# Substitutions in a minibinder against a thioredoxin domain-containing protein

The target is a thioredoxin domain-containing protein, or possibly one domain of it: MNRIRFVKHIVGAALLAASAATFAGEVPFTQASFDQTVSSGRPAVVYLHASWCPTCRVQKPIVDRLSADPKLKQVTIFIADYDAEAKLKRELKVTQQSTFVVFKDGHEVARSTGQTQEATIRAVFEQAL

The starting minibinder is: MEKKEILKLFARARKYEEVLMPKGKFDDEAHDLMSRANDVKNDYLYSGMPFEEAYKELEELTDKLYEHYKAAQ

Predicted complex (target, then binder):
């Protein structure tokens, strides 16, 4: 019968864990999640990332910090694999890794490629707001 | 220097893209050509693709992009 009391405590902890799903943060790119986010008018950034790219290695820690910034918490940052996302790249007309494409109110408002300064990348991301 | 020659060819392809994009003439074929040019450049720089292979393919891709650029003039 101690299992029943323990199960009640586990259920309470599970409810608290469910409330932790309030992040907008970084997510893996999927076409469905991206389409839903943009069509809902929510702010988004698509990041064409490649792990073999030296520029991306400088950018990724910056993107991680920006995704945790309270000012940008409502911006969904889609991490898209540059080597895998041929349809996305054609749709957005992206031909180079290290590219950010920024969406506000259901449409693209900014993009940049190859930037490595945090202040510059932040300025581009803030155009989603 | 071999790297400089690769980068000069790639820069020419990029220049054609930069002209085509604002004109609305950067279609799916031009995109695929430029995307492949970027991939060839990166394979040369980071994945050991030989100079002769990279230069030949970049030259062919850049020439095809030039035909798109020329048609858009």
């Amino acid at each position: 019968m101690n299992r029943i009391r323990f199960v009640k405590h586990i259920v309470g902890a599970a409810l608290l864990a469910a409330s932790a799903a309030t992040f907008a943060g970084e997510v893996p790119f999927t076409q469905a999640s991206f389409d839903q986010t943009v069509s809902s008018g929510r702010p988004a950034v698509v990041y064409l990332h490649a792990s073999w790219c030296p520029t991306c290695r400088v950018q990724k820690p910056i993107v991680d910090r920006l995704s945790a910034d309270p000012k940008l918490k409502q911006v969904t940052i889609f991490i898209a694999d540059y080597d895998a996302e041929a349809k996305l790249k054609r749709e957005l007309k992206v031909t180079q890794q290290s590219t950010f494409v920024v969406f506000k109110d259901g449409h693209e408002v900014a993009r940049s490629t190859g930037q490595t300064q945090e202040a510059t990348i932040r300025a581009v991301f803030e155009q989603a707001l | 220097m071999e790297k400089k020659e690769i980068l000069k060819l790639f820069a020419r392809a990029r220049k054609y893209e930069e002209v085509l994009m604002p004109k609305g003439k950067f279609d799916d074929e031009a995109h695929d050509l430029m995307s492949r040019a970027n991939d060839v450049k990166n394979d040369y720089l980071y994945s050991g693709m030989p100079f002769e292979e990279a230069y030949k393919e970049l030259e062919e891709l850049t020439d095809k992009l030039y035909e798109h650029y020329k048609a858009a003039q």

All structures and effects described here are computed, with none measured by experiment.

1. What does M34R do in the binder's second helix? Predicted affinity falls sharply relative to the starting design, which remains the baseline. M34 rests against the target's T95, whereas the arginine variant yields no reliable model of the complex. Methionine is flexible and nonpolar, and a longer, charged side chain may be hard to accommodate against this target loop.

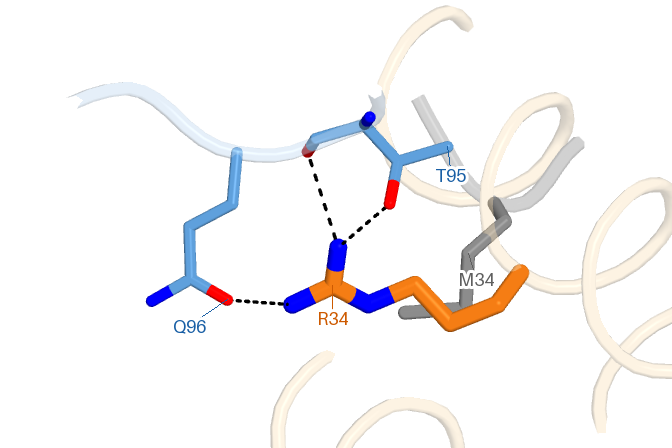
M34R beside target T95 and Q96, with the old side chain in gray, the new one in orange and target residues in blue. In every panel, a dashed line is a polar contact in that particular model; a bond that most other predictions lack is treated as absent in the text.

2. How does the binder respond to F26V, in the loop after its first helix? Predicted affinity falls steeply, and the baseline stays. F26 lies against target K93 and T95 and makes a backbone hydrogen bond to K93, while valine only grazes K93. The binder's D28 gains a salt bridge to target R90, but this does not compensate. Valine is probably too short to cover the surface that the ring reaches.

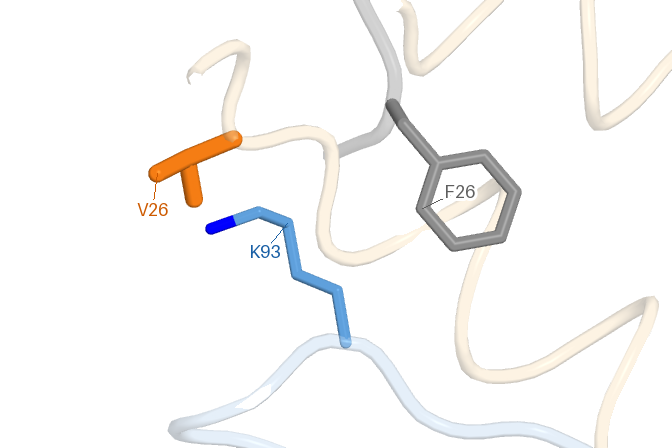
F26V near target K93, with the old binder superimposed on the new pose.

3. What follows from Y46E, at the end of the second helix? Predicted affinity falls, so tyrosine is kept. Y46 packs against target W52 and P54, both of which glutamate scarcely reaches. Tryptophan and proline offer largely nonpolar ring surfaces, which likely suit an aromatic partner better than a carboxylate that prefers water.

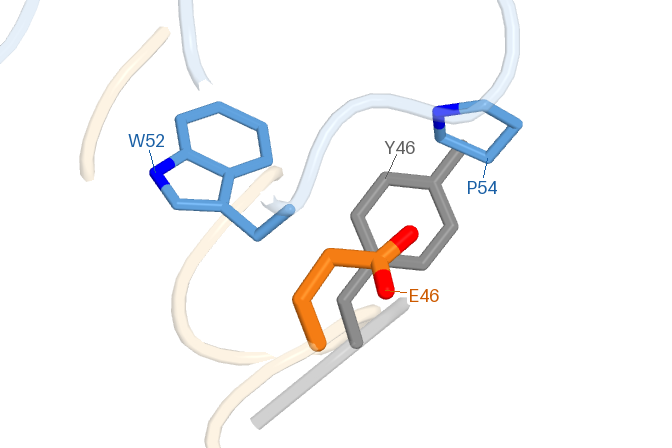
Y46E with target W52 and P54.

4. What is the effect of D32P, within the second helix? There is a large fall in predicted affinity, and the substitution is dropped. D32 forms a salt bridge with target R90, and with proline the complex cannot be modelled with confidence. Proline removes the negative charge and also the backbone NH that a helix uses for hydrogen bonding. Either loss could be responsible.

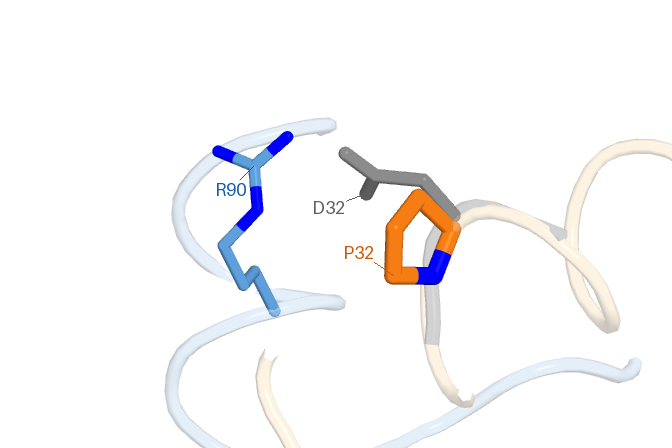
D32P near target R90, with the variant placed on the earlier design's pose.

5. What happens with E17Q/D28S, one substitution in each of the first two helices? Predicted affinity falls a long way, and neither is retained. In the baseline, E17 hydrogen bonds to target T95 and D28 lies against target R90, but the variant has no dependable pose. Both substitutions remove negative charge near a target surface rich in lysine and arginine. That may matter, although this round cannot separate their effects.

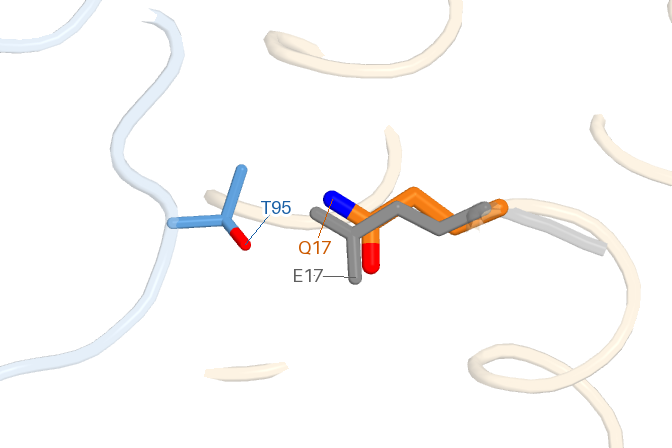
E17Q near target T95, with the variant overlaid on the earlier design's pose.

6. What comes of S47K, in the loop just beyond the second helix? Predicted affinity rises, and this variant becomes the baseline. Serine has no consistent contact with the target, while lysine reaches target W52 and packs against it. A lysine can lay its methylene chain along an aromatic ring and leave its charged tip in water, which plausibly extends the patch already made by the binder's Y46.

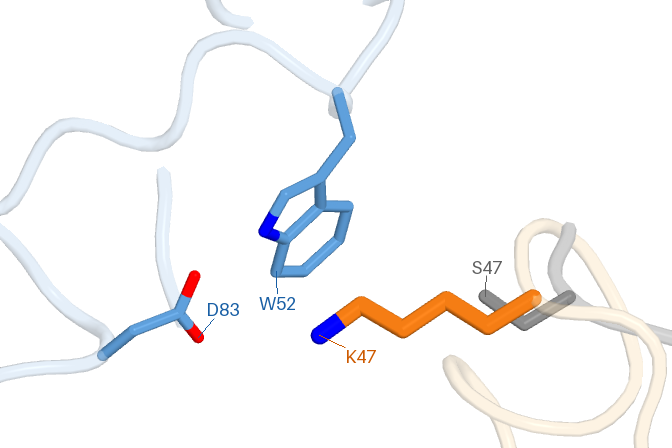
S47K with target W52 and D83.

7. How does D32S compare with the new baseline? Predicted affinity falls heavily, so aspartate stays. The baseline has the salt bridge from D32 to target R90, and the serine variant gives no trustworthy pose. Serine keeps the backbone NH that proline lacked in round 4, yet the outcome is similar. This points to the carboxylate as the important feature, though serine is also a modest helix former.

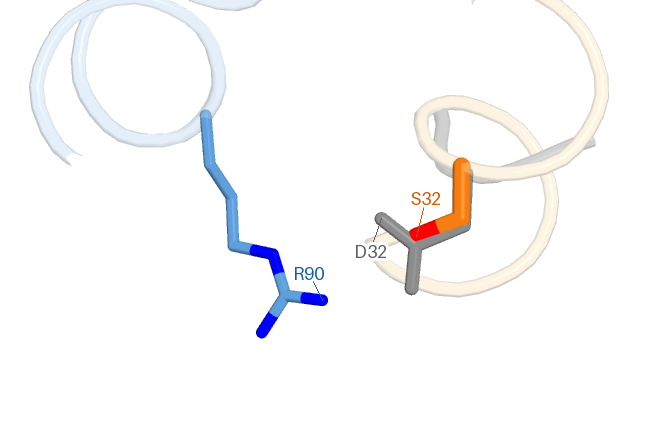
D32S near target R90, with the variant set on the earlier design's pose.

8. What does K47I do in the loop after the second helix? It brings a steep fall in predicted affinity, and K47 is retained. Lysine packs against target W52, but with isoleucine no convincing complex emerges. Nonpolar character alone is evidently not enough here. Lysine's reach, flexibility or charge may count, or a branched side chain may fit this loop poorly.

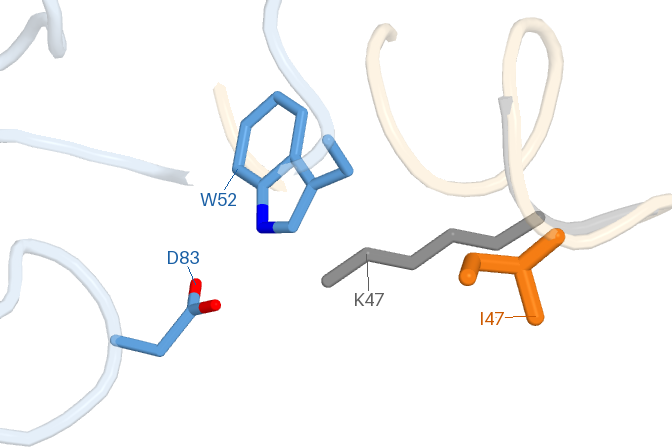
K47I near target W52 and D83, with the variant superimposed on the earlier design's pose.

9. What is the result of H31W/S35V, one turn apart on the second helix? Predicted affinity rises, and both substitutions join the baseline. Like histidine, W31 hydrogen bonds to the backbone of target K89 and V94 and packs against target K89, R90 and K93, though it gives up the contact with T95. S35 only brushes target Y82, K89 and T95, whereas V35 settles against T95. Elsewhere, the binder's F10 and E17 gain packing on target Q96 and T95 respectively, and its D28 forms a salt bridge with target K93. The binder's R14 loses its hydrogen bond to target Q96. A broader ring that still donates a hydrogen bond, beside a small nonpolar residue, may fill this site better, but neither substitution can be credited alone.

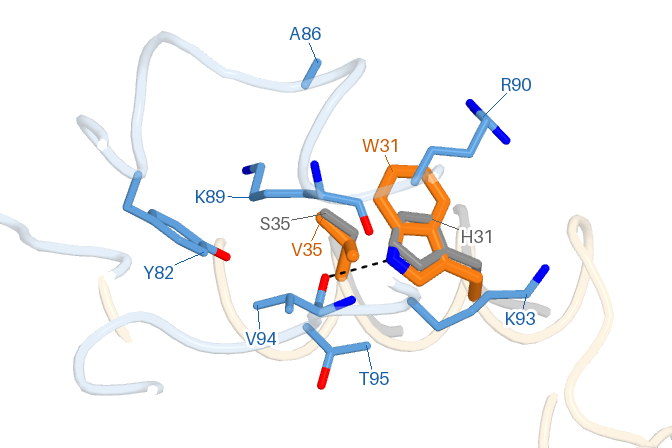
H31W/S35V with target Y82, A86, K89, R90, K93, V94 and T95.

10. How does N38T fare, midway along the second helix? Predicted affinity is essentially unchanged, and the baseline keeps asparagine. Threonine preserves the hydrogen bond to the backbone of target T95 and the packing against T95 and Q96. It loses asparagine's hydrogen bonds to target Y82 and Q97. Those bonds seem to add little net benefit, perhaps because water can satisfy the same groups.

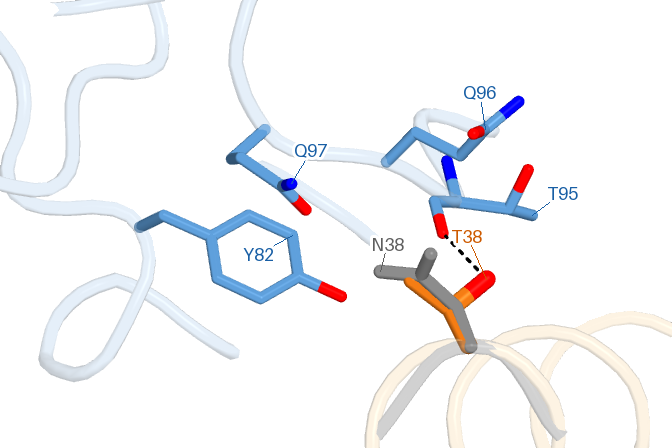
N38T with target Y82, T95, Q96 and Q97.

11. What do E17A/Y46M do, in the first and second helices? Together they make predicted affinity fall sharply, and the baseline stands. Alanine loses the hydrogen bond and packing that E17 has with target T95, and the binder's M21 no longer lies against target K93. M46 still packs on target W52 and P54, as tyrosine does. A flexible chain may match those rings less well than a flat one, but the fall cannot be assigned to either substitution.

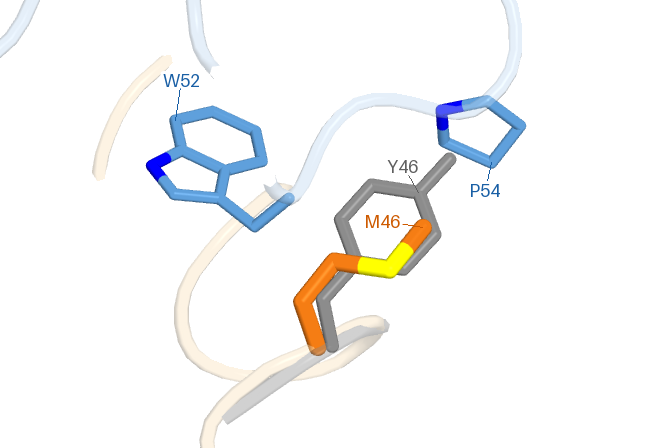
Y46M with target W52 and P54.

12. What happens when the binder's first loop takes F26H? Predicted affinity falls markedly, leaving phenylalanine in place. F26 covers target K93 and T95, while histidine makes only glancing contact with K93. The binder also loses the packing of F10 on target Q96, the packing of M21 on target K93 and the salt bridge from D28 to K93. A smaller, more polar ring apparently cannot support this part of the interface.

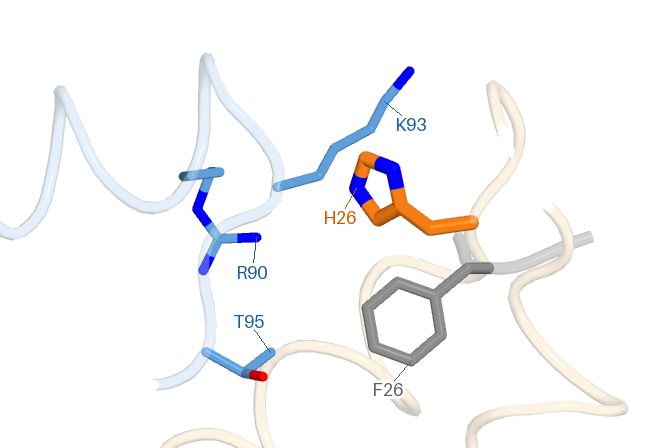
F26H with target R90, K93 and T95.

13. And what about F26Y, at the same loop position? Predicted affinity falls, though less than with histidine, and the baseline is unchanged. Tyrosine only skims target K93 and T95, where phenylalanine packs. The binder's D28 gains a salt bridge to target R90, but its E17 and M21 lose their packing on target T95 and K93. The added hydroxyl may keep the ring from seating properly. Together with valine and histidine, this suggests a preference for a large, wholly nonpolar ring.

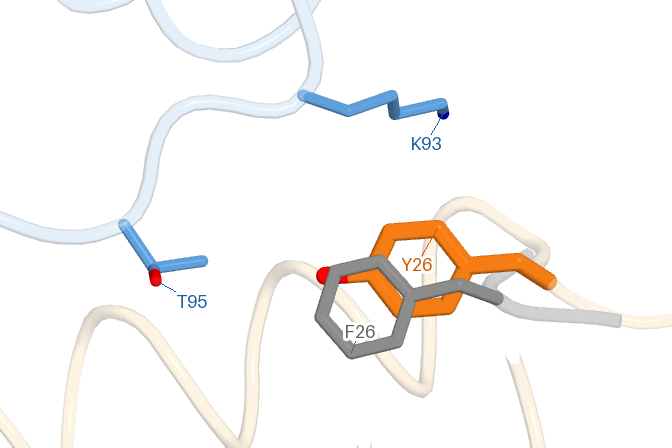
F26Y with target K93 and T95.

14. What does E17P do within the first helix? Predicted affinity holds about level, and the substitution is not adopted. E17 hydrogen bonds to target T95 and packs against it, whereas proline has no lasting target contact. The contacts do not explain this tolerance, which is surprising for proline in a helix. It does suggest that the bond to T95 is dispensable in this baseline, so its loss alone is unlikely to explain round 11.

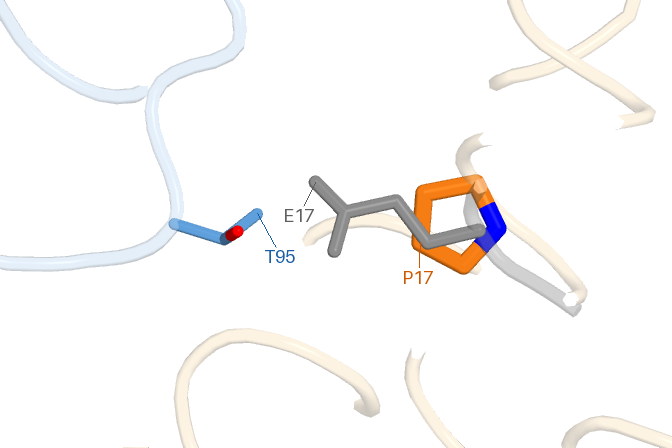
E17P near target T95.

15. How does N42S play out, further along the second helix? Predicted affinity hardly moves, and N42 remains. Serine keeps the packing against target W52 but loses the hydrogen bond to target Q97. As in round 10, a compact polar residue serves about as well without bonding to Q97.

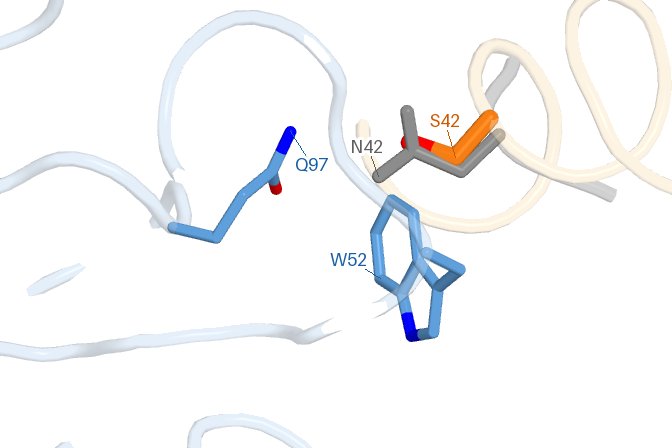
N42S with target W52 and Q97.

16. What follows from E17D/Y46R, again in the first and second helices? A large fall in predicted affinity follows, and both are discarded. D17 keeps the hydrogen bond to target T95 but not the packing. R46 retains tyrosine's contact with target P54 and loses that with W52, while the binder's M21 comes away from target K93. Since position 17 tolerates proline and position 46 suffers with glutamate, the loss of the tyrosine ring is the likelier cause, though it is not isolated here.

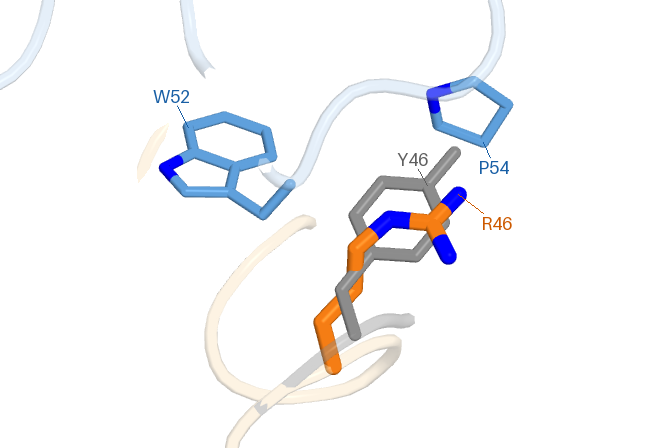
Y46R with target W52 and P54.

17. What is the effect of P22A, at the end of the first helix? Predicted affinity rises, making this variant the baseline. Neither proline nor alanine has a stable contact with the target, and the binder's M21 loses its packing on target K93, so the contacts do not account for the gain. Alanine favors helices and may let the backbone position the nearby F26 loop better.

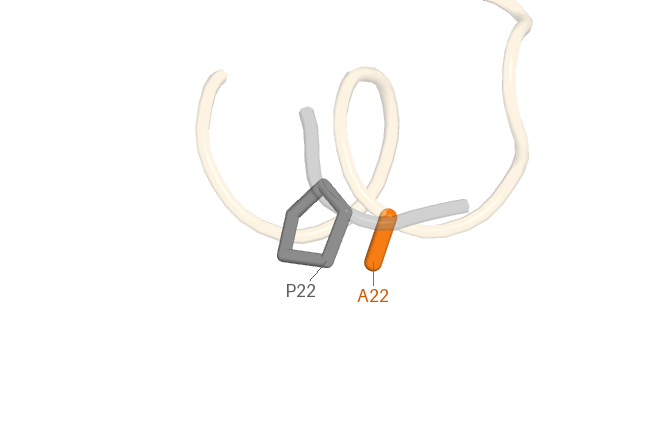
P22A, with no target residue close enough to be drawn.

18. What comes of M34L/N38F, on successive turns of the second helix? Predicted affinity falls far below the baseline, which keeps M34 and N38. Leucine only grazes target T95, where methionine packs. F38 still lies against target T95 and Q96 but loses asparagine's hydrogen bonds to Y82, Q97 and the T95 backbone. The binder's W31 gains packing on target T95, while its F10 and R14 leave target Q96 and its E17 stops hydrogen bonding to T95. Threonine at 38 kept the backbone bond and was tolerated, so losing that bond or adding bulk may be costly. Leucine's poorer fit could contribute as well.

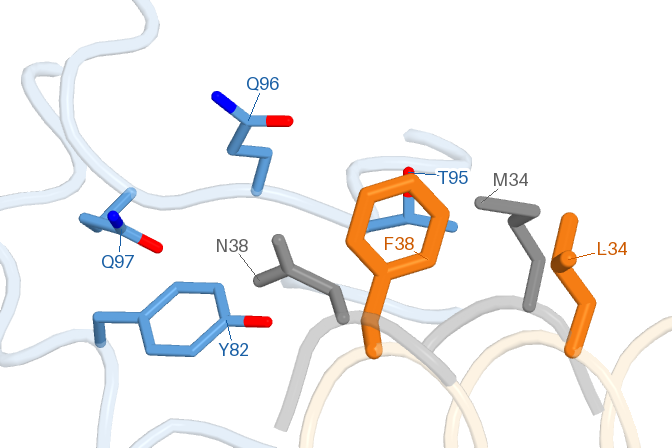
M34L/N38F with target Y82, T95, Q96 and Q97.

19. How does the binder respond to F10Q, in its first helix? Predicted affinity stays much the same, and the baseline keeps phenylalanine. Glutamine gives up the packing of F10 on target Q96, and the binder's E17 loses its packing on target T95. Meanwhile, the binder's R14 hydrogen bonds to T95, including its backbone, and the binder's W31 packs against it. These gains may offset the losses.

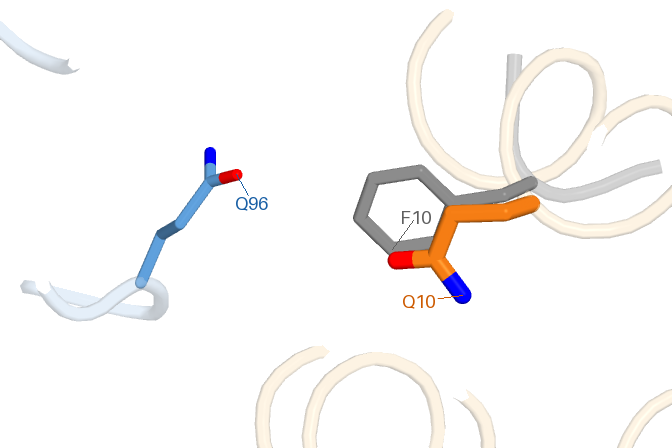
F10Q near target Q96.

The best design overall is the baseline from round 17, carrying P22A/H31W/S35V/S47K. Its interface is modelled with confidence, and its predicted affinity is far above that of the starting design.

Its sequence is: MEKKEILKLFARARKYEEVLMAKGKFDDEAWDLMVRANDVKNDYLYKGMPFEEAYKELEELTDKLYEHYKAAQ

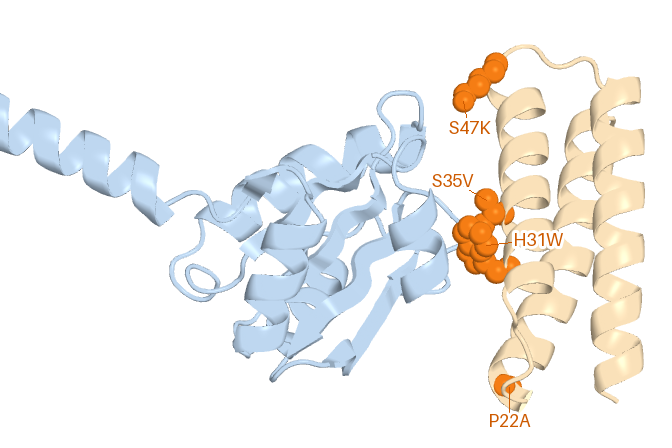
The whole final complex, with the target in pale blue, the binder in pale orange and the side chains that differ from the start as orange spheres.

The predictions favor a binder that covers two areas of this target. The first runs from target K89 to Q97. Here they favor phenylalanine at binder position 26, methionine at 34, and tryptophan at 31 paired with valine at 35. Position 38 suits a compact polar residue that can hydrogen bond to the target's T95 backbone. Aspartate is preferred at 32, although its salt bridge to target R90 is not among the final model's contacts. The binder's D28 pairs with target K93 and its D39 hydrogen bonds to target Y82, but neither is tested alone.

The second area is target W52 and P54, where the predictions favor tyrosine at binder position 46 and lysine at 47. Away from the interface, they prefer alanine to proline at 22. Binder positions 10, 17 and 42 each tolerate a substitution that removes a contact.

The predictions argue against shrinking the ring at binder position 26 or making it polar, replacing the aspartate at 32, and placing arginine at 34, glutamate at 46 or isoleucine at 47. They also disfavor E17Q/D28S, E17A/Y46M, E17D/Y46R and M34L/N38F, each as a pair.